The target was the bacterial ribosomal RNA large subunit methyltransferase H, an enzyme that methylates 23S rRNA. The site addressed by the nanobody binder spanned two helical segments and the neighboring loops and strands. All structures and effects described here came from calculations on modelled interfaces, not from experiments.

Target sequence: MLRIKLIVVDRTRQPFLREGEAFYIQRIRRYAVMDWNEVRPAKIRKGRPEEEILGEEAENIVKRITPKDYTVAMERSARSRTSEEMALWLEGLQQKGVECVAFLIGGPLGLAKDVLAGAREGFSLSRLTLTHEMSRLVLLEQLYRAFTILRGEKYHK

Starting nanobody: EVQLQASGGGFVQPGGSLRLSCAASGYLQQLPGVGWFRQAPGKEREFVSAINFGGDGKTYYADSVKGRFTISRDNSKNTVYLQMNSLRAEDTATYYCAPLVLPPGRLRTKRIDYWGQGTQVTVSS

Folding the sequences together gives this model.
């Protein structure tokens, strides 16, 4: 069974979003092992360069990655996929012997360029700007949808 | 195991150009990507540019070099290039290329024993 690891910066604060996360995580568990990791955010202070903040968060992110993880960095300007393409992409990774897909979702400033460049690929959920917390929920919904497509279930229309 | 060798450094006047080469001993496509890093005397090694070989071959640049440097690859020559234009004194450093991995437990800038020999770029002011 495929393992899906999510590595996210900071905890989800909005109760509505925590409830949505739990809803989709429970449903995805029919198809995959779910592994949720919250890493410590860096403090954003006046005069602190963005690269320094992102670097501190990157150090916390890489502590949760294992050598066998297929890393996917969430980045708005990266390649996007339709729901059908995402389903085929997940199936293709499994056929290549990928055992764990690790999704990396940054904090409010995004991900360090070192992390973006070092990931196996980038992935965009939308050209729209989403908050980092909303991105978590949208990714979970799209992962669930991708699995229902692969199983021929009626969730996707 | 793919080995990478950086070359093409030299002396150049401010505003000048150089092209660095990163030649691979094996197939570039076996790597997740290639990155350029630099280290000036008394400073930590820093990220310069990268090309990711997954997906659409996306490129990345440090803010300090964006718009001036261009990374590219030539699979037929098994080489990655860094075209450096509009060079400035602060670009003076030893430049290294390395395979891009997102290593567990530490950032790649702290893996000095992995980098091999660099190539010196000196921008005289």
């Amino acid at each position: 069974m495929l393992r899906i690891k999510l590595i996210v910066v900071d905890r989800t604060r909005q109760p509505f979003l925590r409830e949505g996360e739990a809803f989709y995580i429970q449903r995805i568990r029919r198809y995959a092992v779910m592994d949720w990791n919250e890493v410590r955010p860096a403090k954003i202070r006046k005069g602190r360069p963005e690269e320094e903040i992102l670097g501190e968060e990157a150090e916390n992110i890489v502590k949760r990655i294992t050598p066998k993880d297929y890393t996917v960095a969430m980045e708005r300007s990266a390649r996007s996929r339709t729901s059908e393409e995402m389903a085929l992409w997940l199936e293709g990774l499994q056929q290549k012997g990928v055992e764990c897909v690790a999704f990396l979702i940054g904090g409010p400033l995004g991900l360090a360029k070192d992390v973006l460049a070092g990931a196996r690929e980038g992935f965009s959920l939308s050209r729209l700007t989403l908050t980092h917390e909303m991105s978590r929920l949208v990714l979970l919904e799209q992962l669930y949808r991708a699995f229902t497509i692969l199983r021929g279930e009626k969730y996707h229309k | 195991e793919v080995q990478l060798q950086a070359s093409g450094g030299g002396f150049v006047q401010p505003g000048g150009s150089l092209r660095l080469s990163c030649a691979a001993s094996g197939y570039l496509q076996q790597l997740p990507g290639v990155g350029w890093f630099r280290q000036a005397p008394g400073k930590e090694r820093e990220f310069v540019s990268a090309i990711n070989f997954g997906g659409d071959g996306k490129t990345y640049y440090a803010d300090s070099v964006k718009g001036r440097f261009t990374i590219s690859r030539d699979n037929s020559k098994n080489t990655v290039y860094l075209q450096m234009n509009s060079l400035r004194a602060e670009d003076t450093a030893t430049y290294y290329c390395a395979p891009l991995v997102l290593p567990p437990g530490r950032l790649r800038t702290k893996r000095i024993d992995y980098w091999g020999q660099g190539t010196q770029v000196t921008v005289s002011s």

Residues are numbered sequentially along each chain, without an antibody numbering scheme. Each trial mutated the baseline, the best design up to that point.

Trial 1 combined Leu100Arg and Arg108Tyr in CDR3, and predicted affinity fell sharply. Leu100 had rested against target Ala117, and Arg108 had formed a salt bridge with target Asp114. The variant had no reliable binding pose, possibly because a charged arginine suited the small nonpolar alanine poorly.

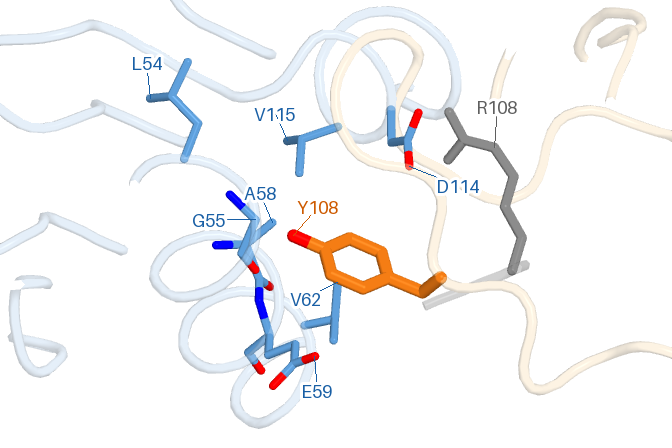
Arg108Tyr near target Glu59, Val62 and Asp114, with the old side chain gray, the new one orange and target residues blue. Throughout, dashed lines are the polar contacts of just the one model drawn; the discussion ignores those that don't recur across predictions.

Trial 2 paired Asn52Ile in CDR2 with Pro104Tyr in CDR3, causing a large decrease in predicted affinity. Asn52 had hydrogen-bonded to the target backbone at Ala117 and Ala119, while Pro104 had lain against target Thr66 and Pro67. No dependable pose emerged. Isoleucine's side chain cannot form hydrogen bonds, which may have contributed.

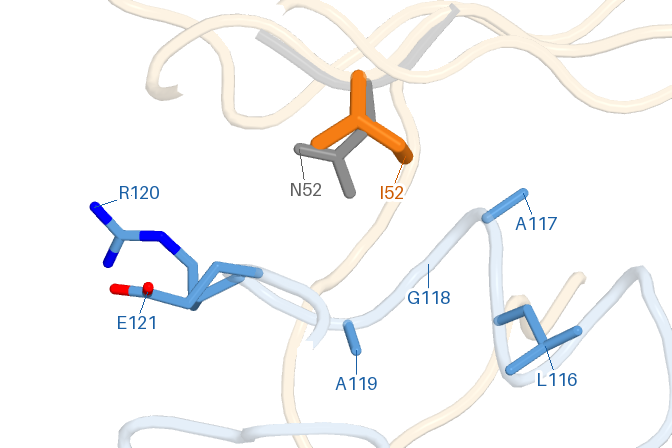
Asn52Ile beside target Ala117, Gly118 and Ala119.

In trial 3, the CDR3 mutations Pro103Ala and Arg108Leu increased predicted affinity. Position 103 only grazed target Val62 before and after, and Leu108 gave up the salt bridge to Asp114. Elsewhere, binder Pro32 and Leu100 gained contact with target Gly118, and Pro104 shifted from Thr66 and Pro67 to Val62. The loop may have settled into a better fit, although neither mutation could be credited alone. Both entered the baseline.

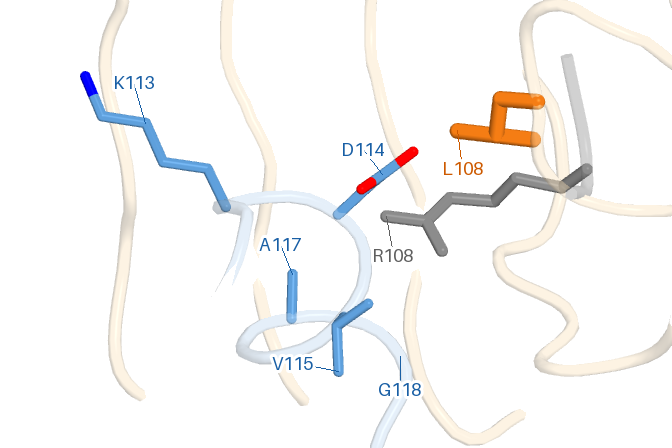
Arg108Leu near target Lys113, Asp114 and Val115.

Trial 4 introduced Ile51Leu in CDR2 and Pro104Phe in CDR3; predicted affinity decreased. Position 51 lost its marginal contact with target Ala117, and Phe104 met target Pro67 instead of Val62 and Lys63. Binder Leu107 left target Ala58 and Glu59, while binder Asp63 approached the like-charged target Glu51. Replacing the rigid proline may have rearranged the loop unfavorably.

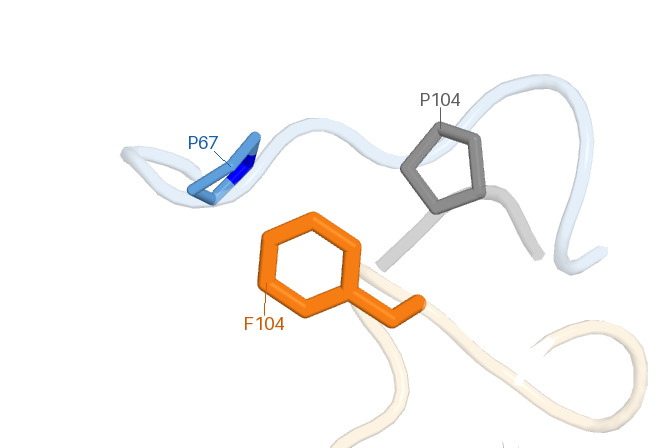
Pro104Phe beside target Pro67.

With Lys58Thr in CDR2 and Pro104Thr in CDR3, trial 5 lowered predicted affinity. Lys58 had made a salt bridge with target Glu75 and a hydrogen bond with Ser77, but neither threonine kept a steady target contact. Binder Tyr60 also lost its hydrogen bond to Glu75. A new salt bridge from binder Lys110 to target Glu59 apparently did not compensate.

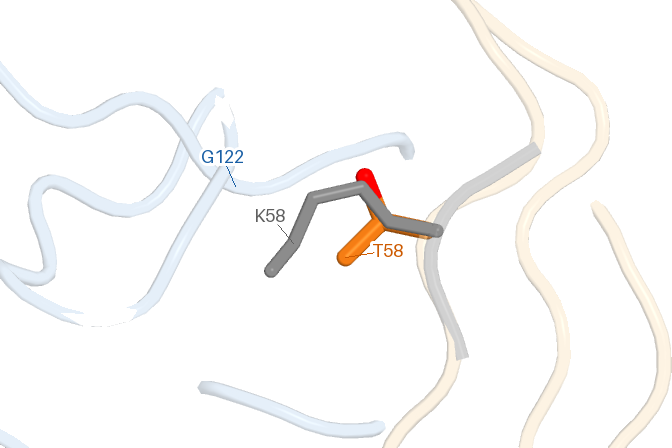
Lys58Thr with target Gly122.

Trial 6 tested Gly54Ala in CDR2 and Gly105Leu in CDR3, and predicted affinity dropped steeply. The glycines had only brushed target Arg120 and Glu59, respectively, yet the variant could not be placed with confidence. Glycine permits backbone angles and close approaches that other residues resist, and either loop may have needed that freedom.

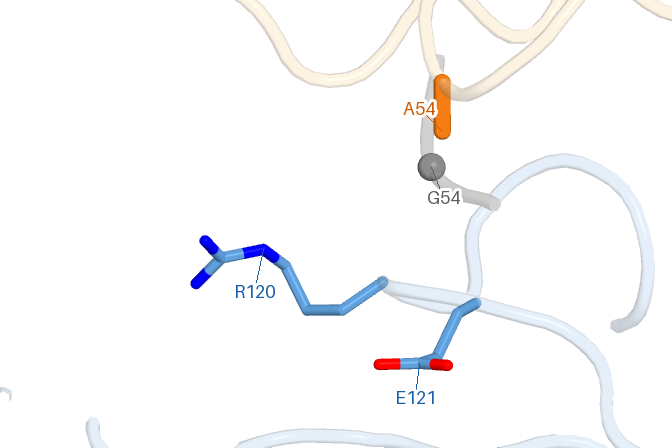
Gly54Ala near target Arg120 and Glu121.

Trial 7 joined Lys58Ser to the reversion Ala103Pro, greatly decreasing predicted affinity. No reliable pose remained. Ala103 had scarcely met target Val62, and the starting design had accommodated proline there. The likelier problem was serine, which was too short and lacked the charge to replace lysine's salt bridge with target Glu75.

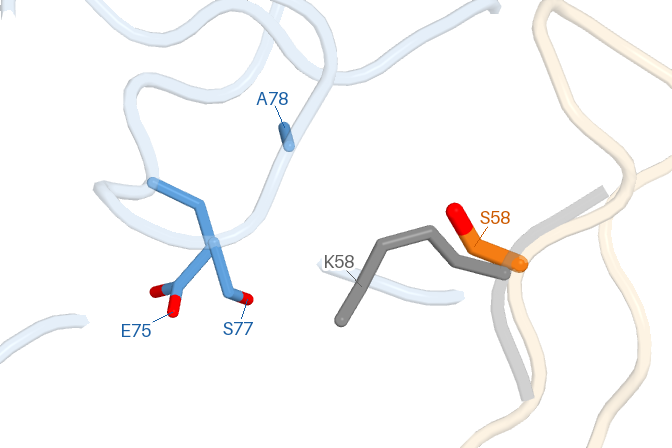
Lys58Ser near target Glu75, Ser77 and Ala78.

In trial 8, Asn52Phe and Asp56Gln, both in CDR2, brought a large fall in predicted affinity. Asp56 had made only glancing contact with target Arg79, whereas Asn52 had bonded to the backbone of Ala117 and Ala119. The pose was again uncertain, consistent with a need for asparagine's polar amide.

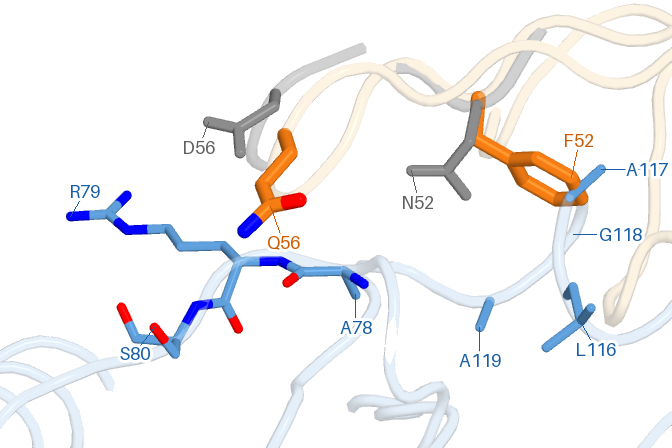
Asn52Phe and Asp56Gln near target Arg79, Ala117 and Ala119.

Trial 9 combined Gln30Ser in CDR1 with Thr109Tyr in CDR3, and predicted affinity rose. Neither original residue had contacted the target steadily, nor did Ser30. The larger Tyr109 just reached target Asp114, and binder Pro32 gained packing against target Arg120. These small additions did not clearly explain the increase. Both mutations were carried forward.

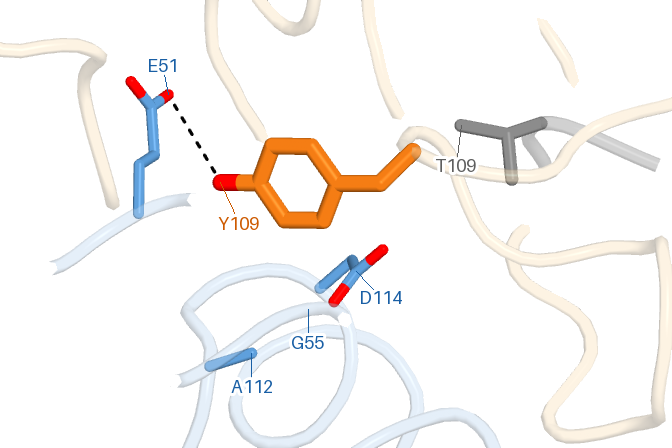
Thr109Tyr near target Glu51, Ala112 and Asp114.

Trial 10 made Ala50Asp in CDR2 and Leu108Val in CDR3. Predicted affinity decreased sharply, and no convincing pose was found. Leu108 had no persistent contact in the baseline, while Ala50 lay at the edge of target Ala117. Burying a carboxylate beside that nonpolar residue, near acidic Asp114, may have been costly.

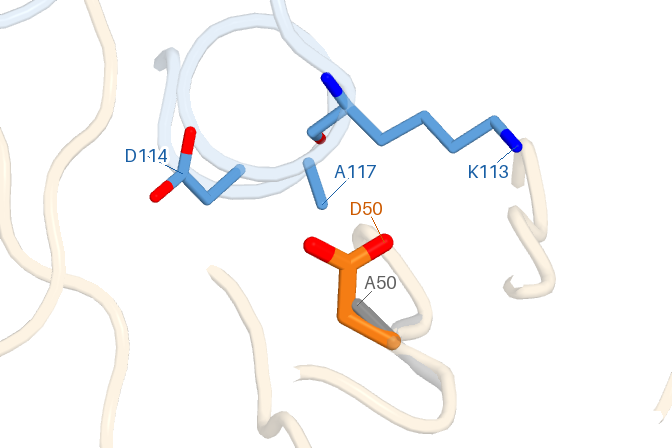
Ala50Asp near target Lys113, Asp114 and Ala117.

For trial 11, Lys58Arg in CDR2 and Val101Asp in CDR3 gave an increase in predicted affinity. Arg58 preserved the salt bridge with target Glu75 and exchanged the Ser77 hydrogen bond for packing against Ala78. Asp101 brushed target Gly118, where valine had made no steady contact. Binder Phe47 gained contact with target Asp114, while Leu102 lost Val62. Arginine's reach and broad charged group plausibly helped, though its effect was not isolated. The pair joined the baseline.

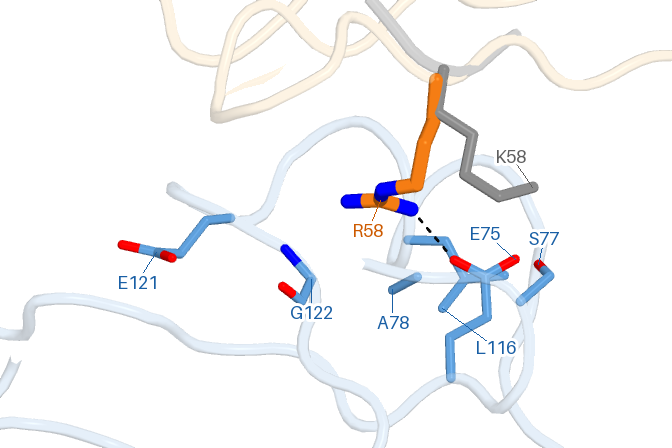
Lys58Arg near target Glu75, Ser77 and Ala78.

Trial 12 applied Gly54Asn in CDR2 and Arg111His in CDR3, decreasing predicted affinity. Asn54 pressed against target Arg120, which glycine had only skimmed, and His111 made a faint new contact with target Glu59. The added contacts did not account for the decrease, which might again have reflected a backbone preference for glycine.

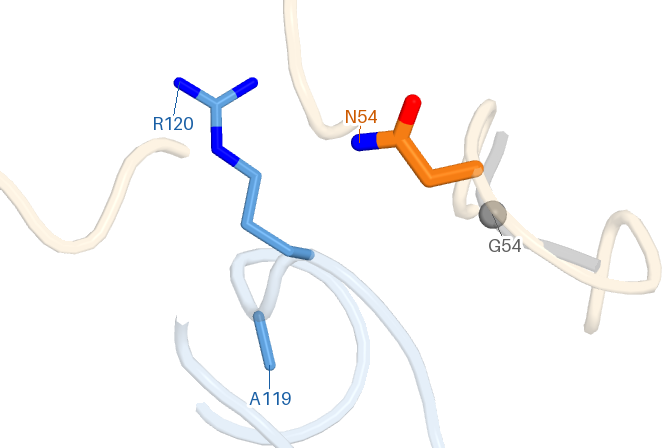
Gly54Asn beside target Ala119 and Arg120.

In trial 13, Arg58Trp and Gly105Ile reduced predicted affinity severely, leaving no trustworthy pose. Tryptophan could not replace the salt bridge with target Glu75. Gly105 had lain lightly against target Val62, Lys63 and Ile65, where a branched side chain may not have fitted.

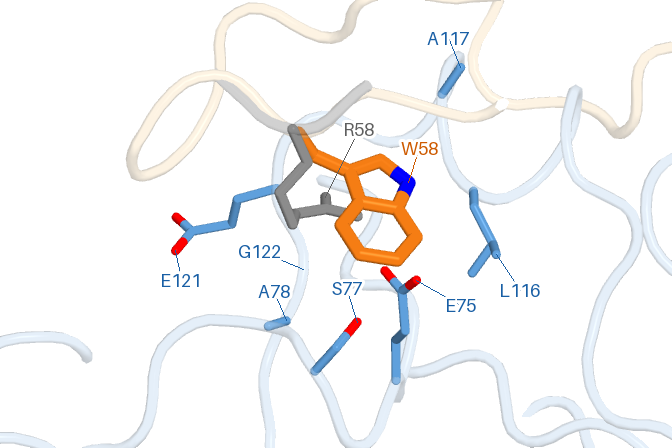
Arg58Trp near target Glu75, Ala78 and Leu116.

Trial 14 paired Asn52Ser with Leu102Val in CDR3, and the decrease in predicted affinity was large. Ser52 still touched target Ala117 but lost both hydrogen bonds to the target backbone. Val102 retained leucine's contacts with target Ile65, Val115, Gly118 and Ala119, including the backbone hydrogen bond to Gly118, and added Thr71. This pointed toward position 52, where serine was probably too short, although valine may also have packed less snugly.

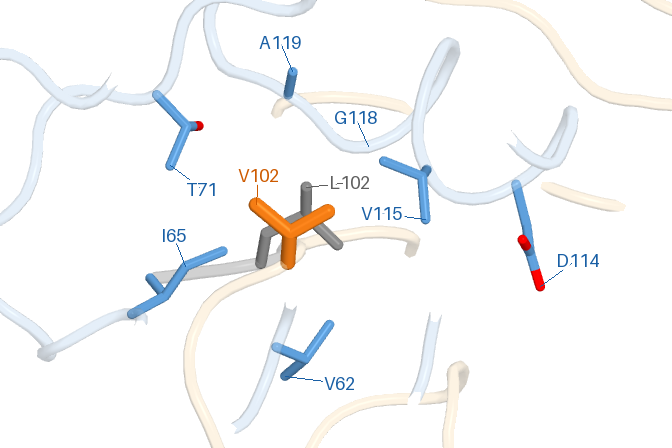
Leu102Val among target Ile65, Thr71, Val115, Gly118 and Ala119.

With Ile51Met and the CDR3 mutation Lys110Ser, trial 15 lowered predicted affinity. Met51, like isoleucine, hardly met target Ala117. The salt bridge from Lys110 to target Glu59 became a hydrogen bond from serine, and binder Leu100 lost its packing on Ala117. Either change could have weakened the modelled interface.

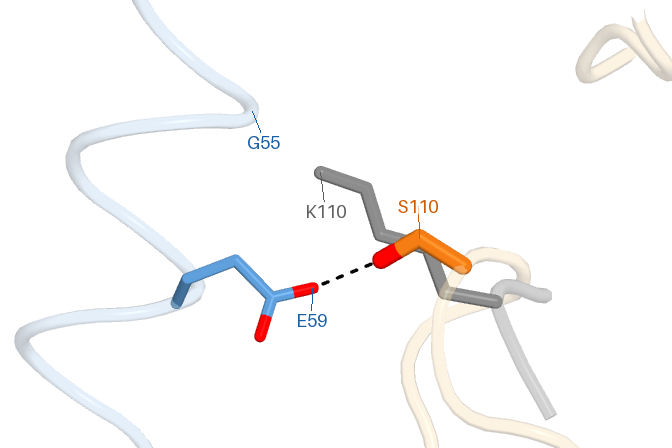
Lys110Ser near target Gly55 and Glu59.

The best design was therefore that of trial 11, carrying Gln30Ser, Lys58Arg, Val101Asp, Pro103Ala, Arg108Leu and Thr109Tyr. Its interface was modelled with confidence, and its predicted affinity was far above that of the starting nanobody.

Final nanobody: EVQLQASGGGFVQPGGSLRLSCAASGYLQSLPGVGWFRQAPGKEREFVSAINFGGDGRTYYADSVKGRFTISRDNSKNTVYLQMNSLRAEDTATYYCAPLDLAPGRLLYKRIDYWGQGTQVTVSS

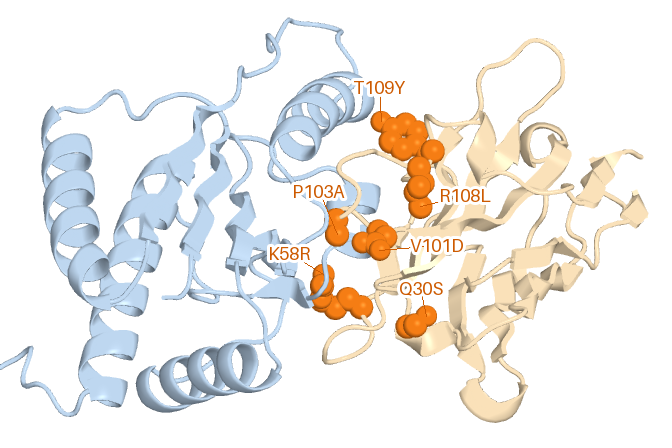
The final complex, with the target pale blue, the binder pale orange and side chains that differ from the start as orange spheres.

Overall, the predictions favored a binder that gripped the target from Lys113 to Arg120. Binder Asn52 supplied an amide for the backbone of Ala117 and Ala119, while Leu100, Leu102 and Leu107 offered nonpolar side chains to Ala117, the Ile65–Val115 patch and Val62, respectively. Framework Phe47, Tyr60, Tyr61 and Asp63, none of them varied, gathered around target Lys113. Long, positively charged residues were favored at binder positions 58 and 110, opposite target Glu75 and Glu59, whereas the salt bridge from position 108 was dispensable.

Because mutations came in pairs, each preference remained an inference. The predictions argued against replacing Asn52, Pro104 or the glycines at 54 and 105, removing the charge at 58, and introducing charge at binder positions 50 or 100 beside target Ala117.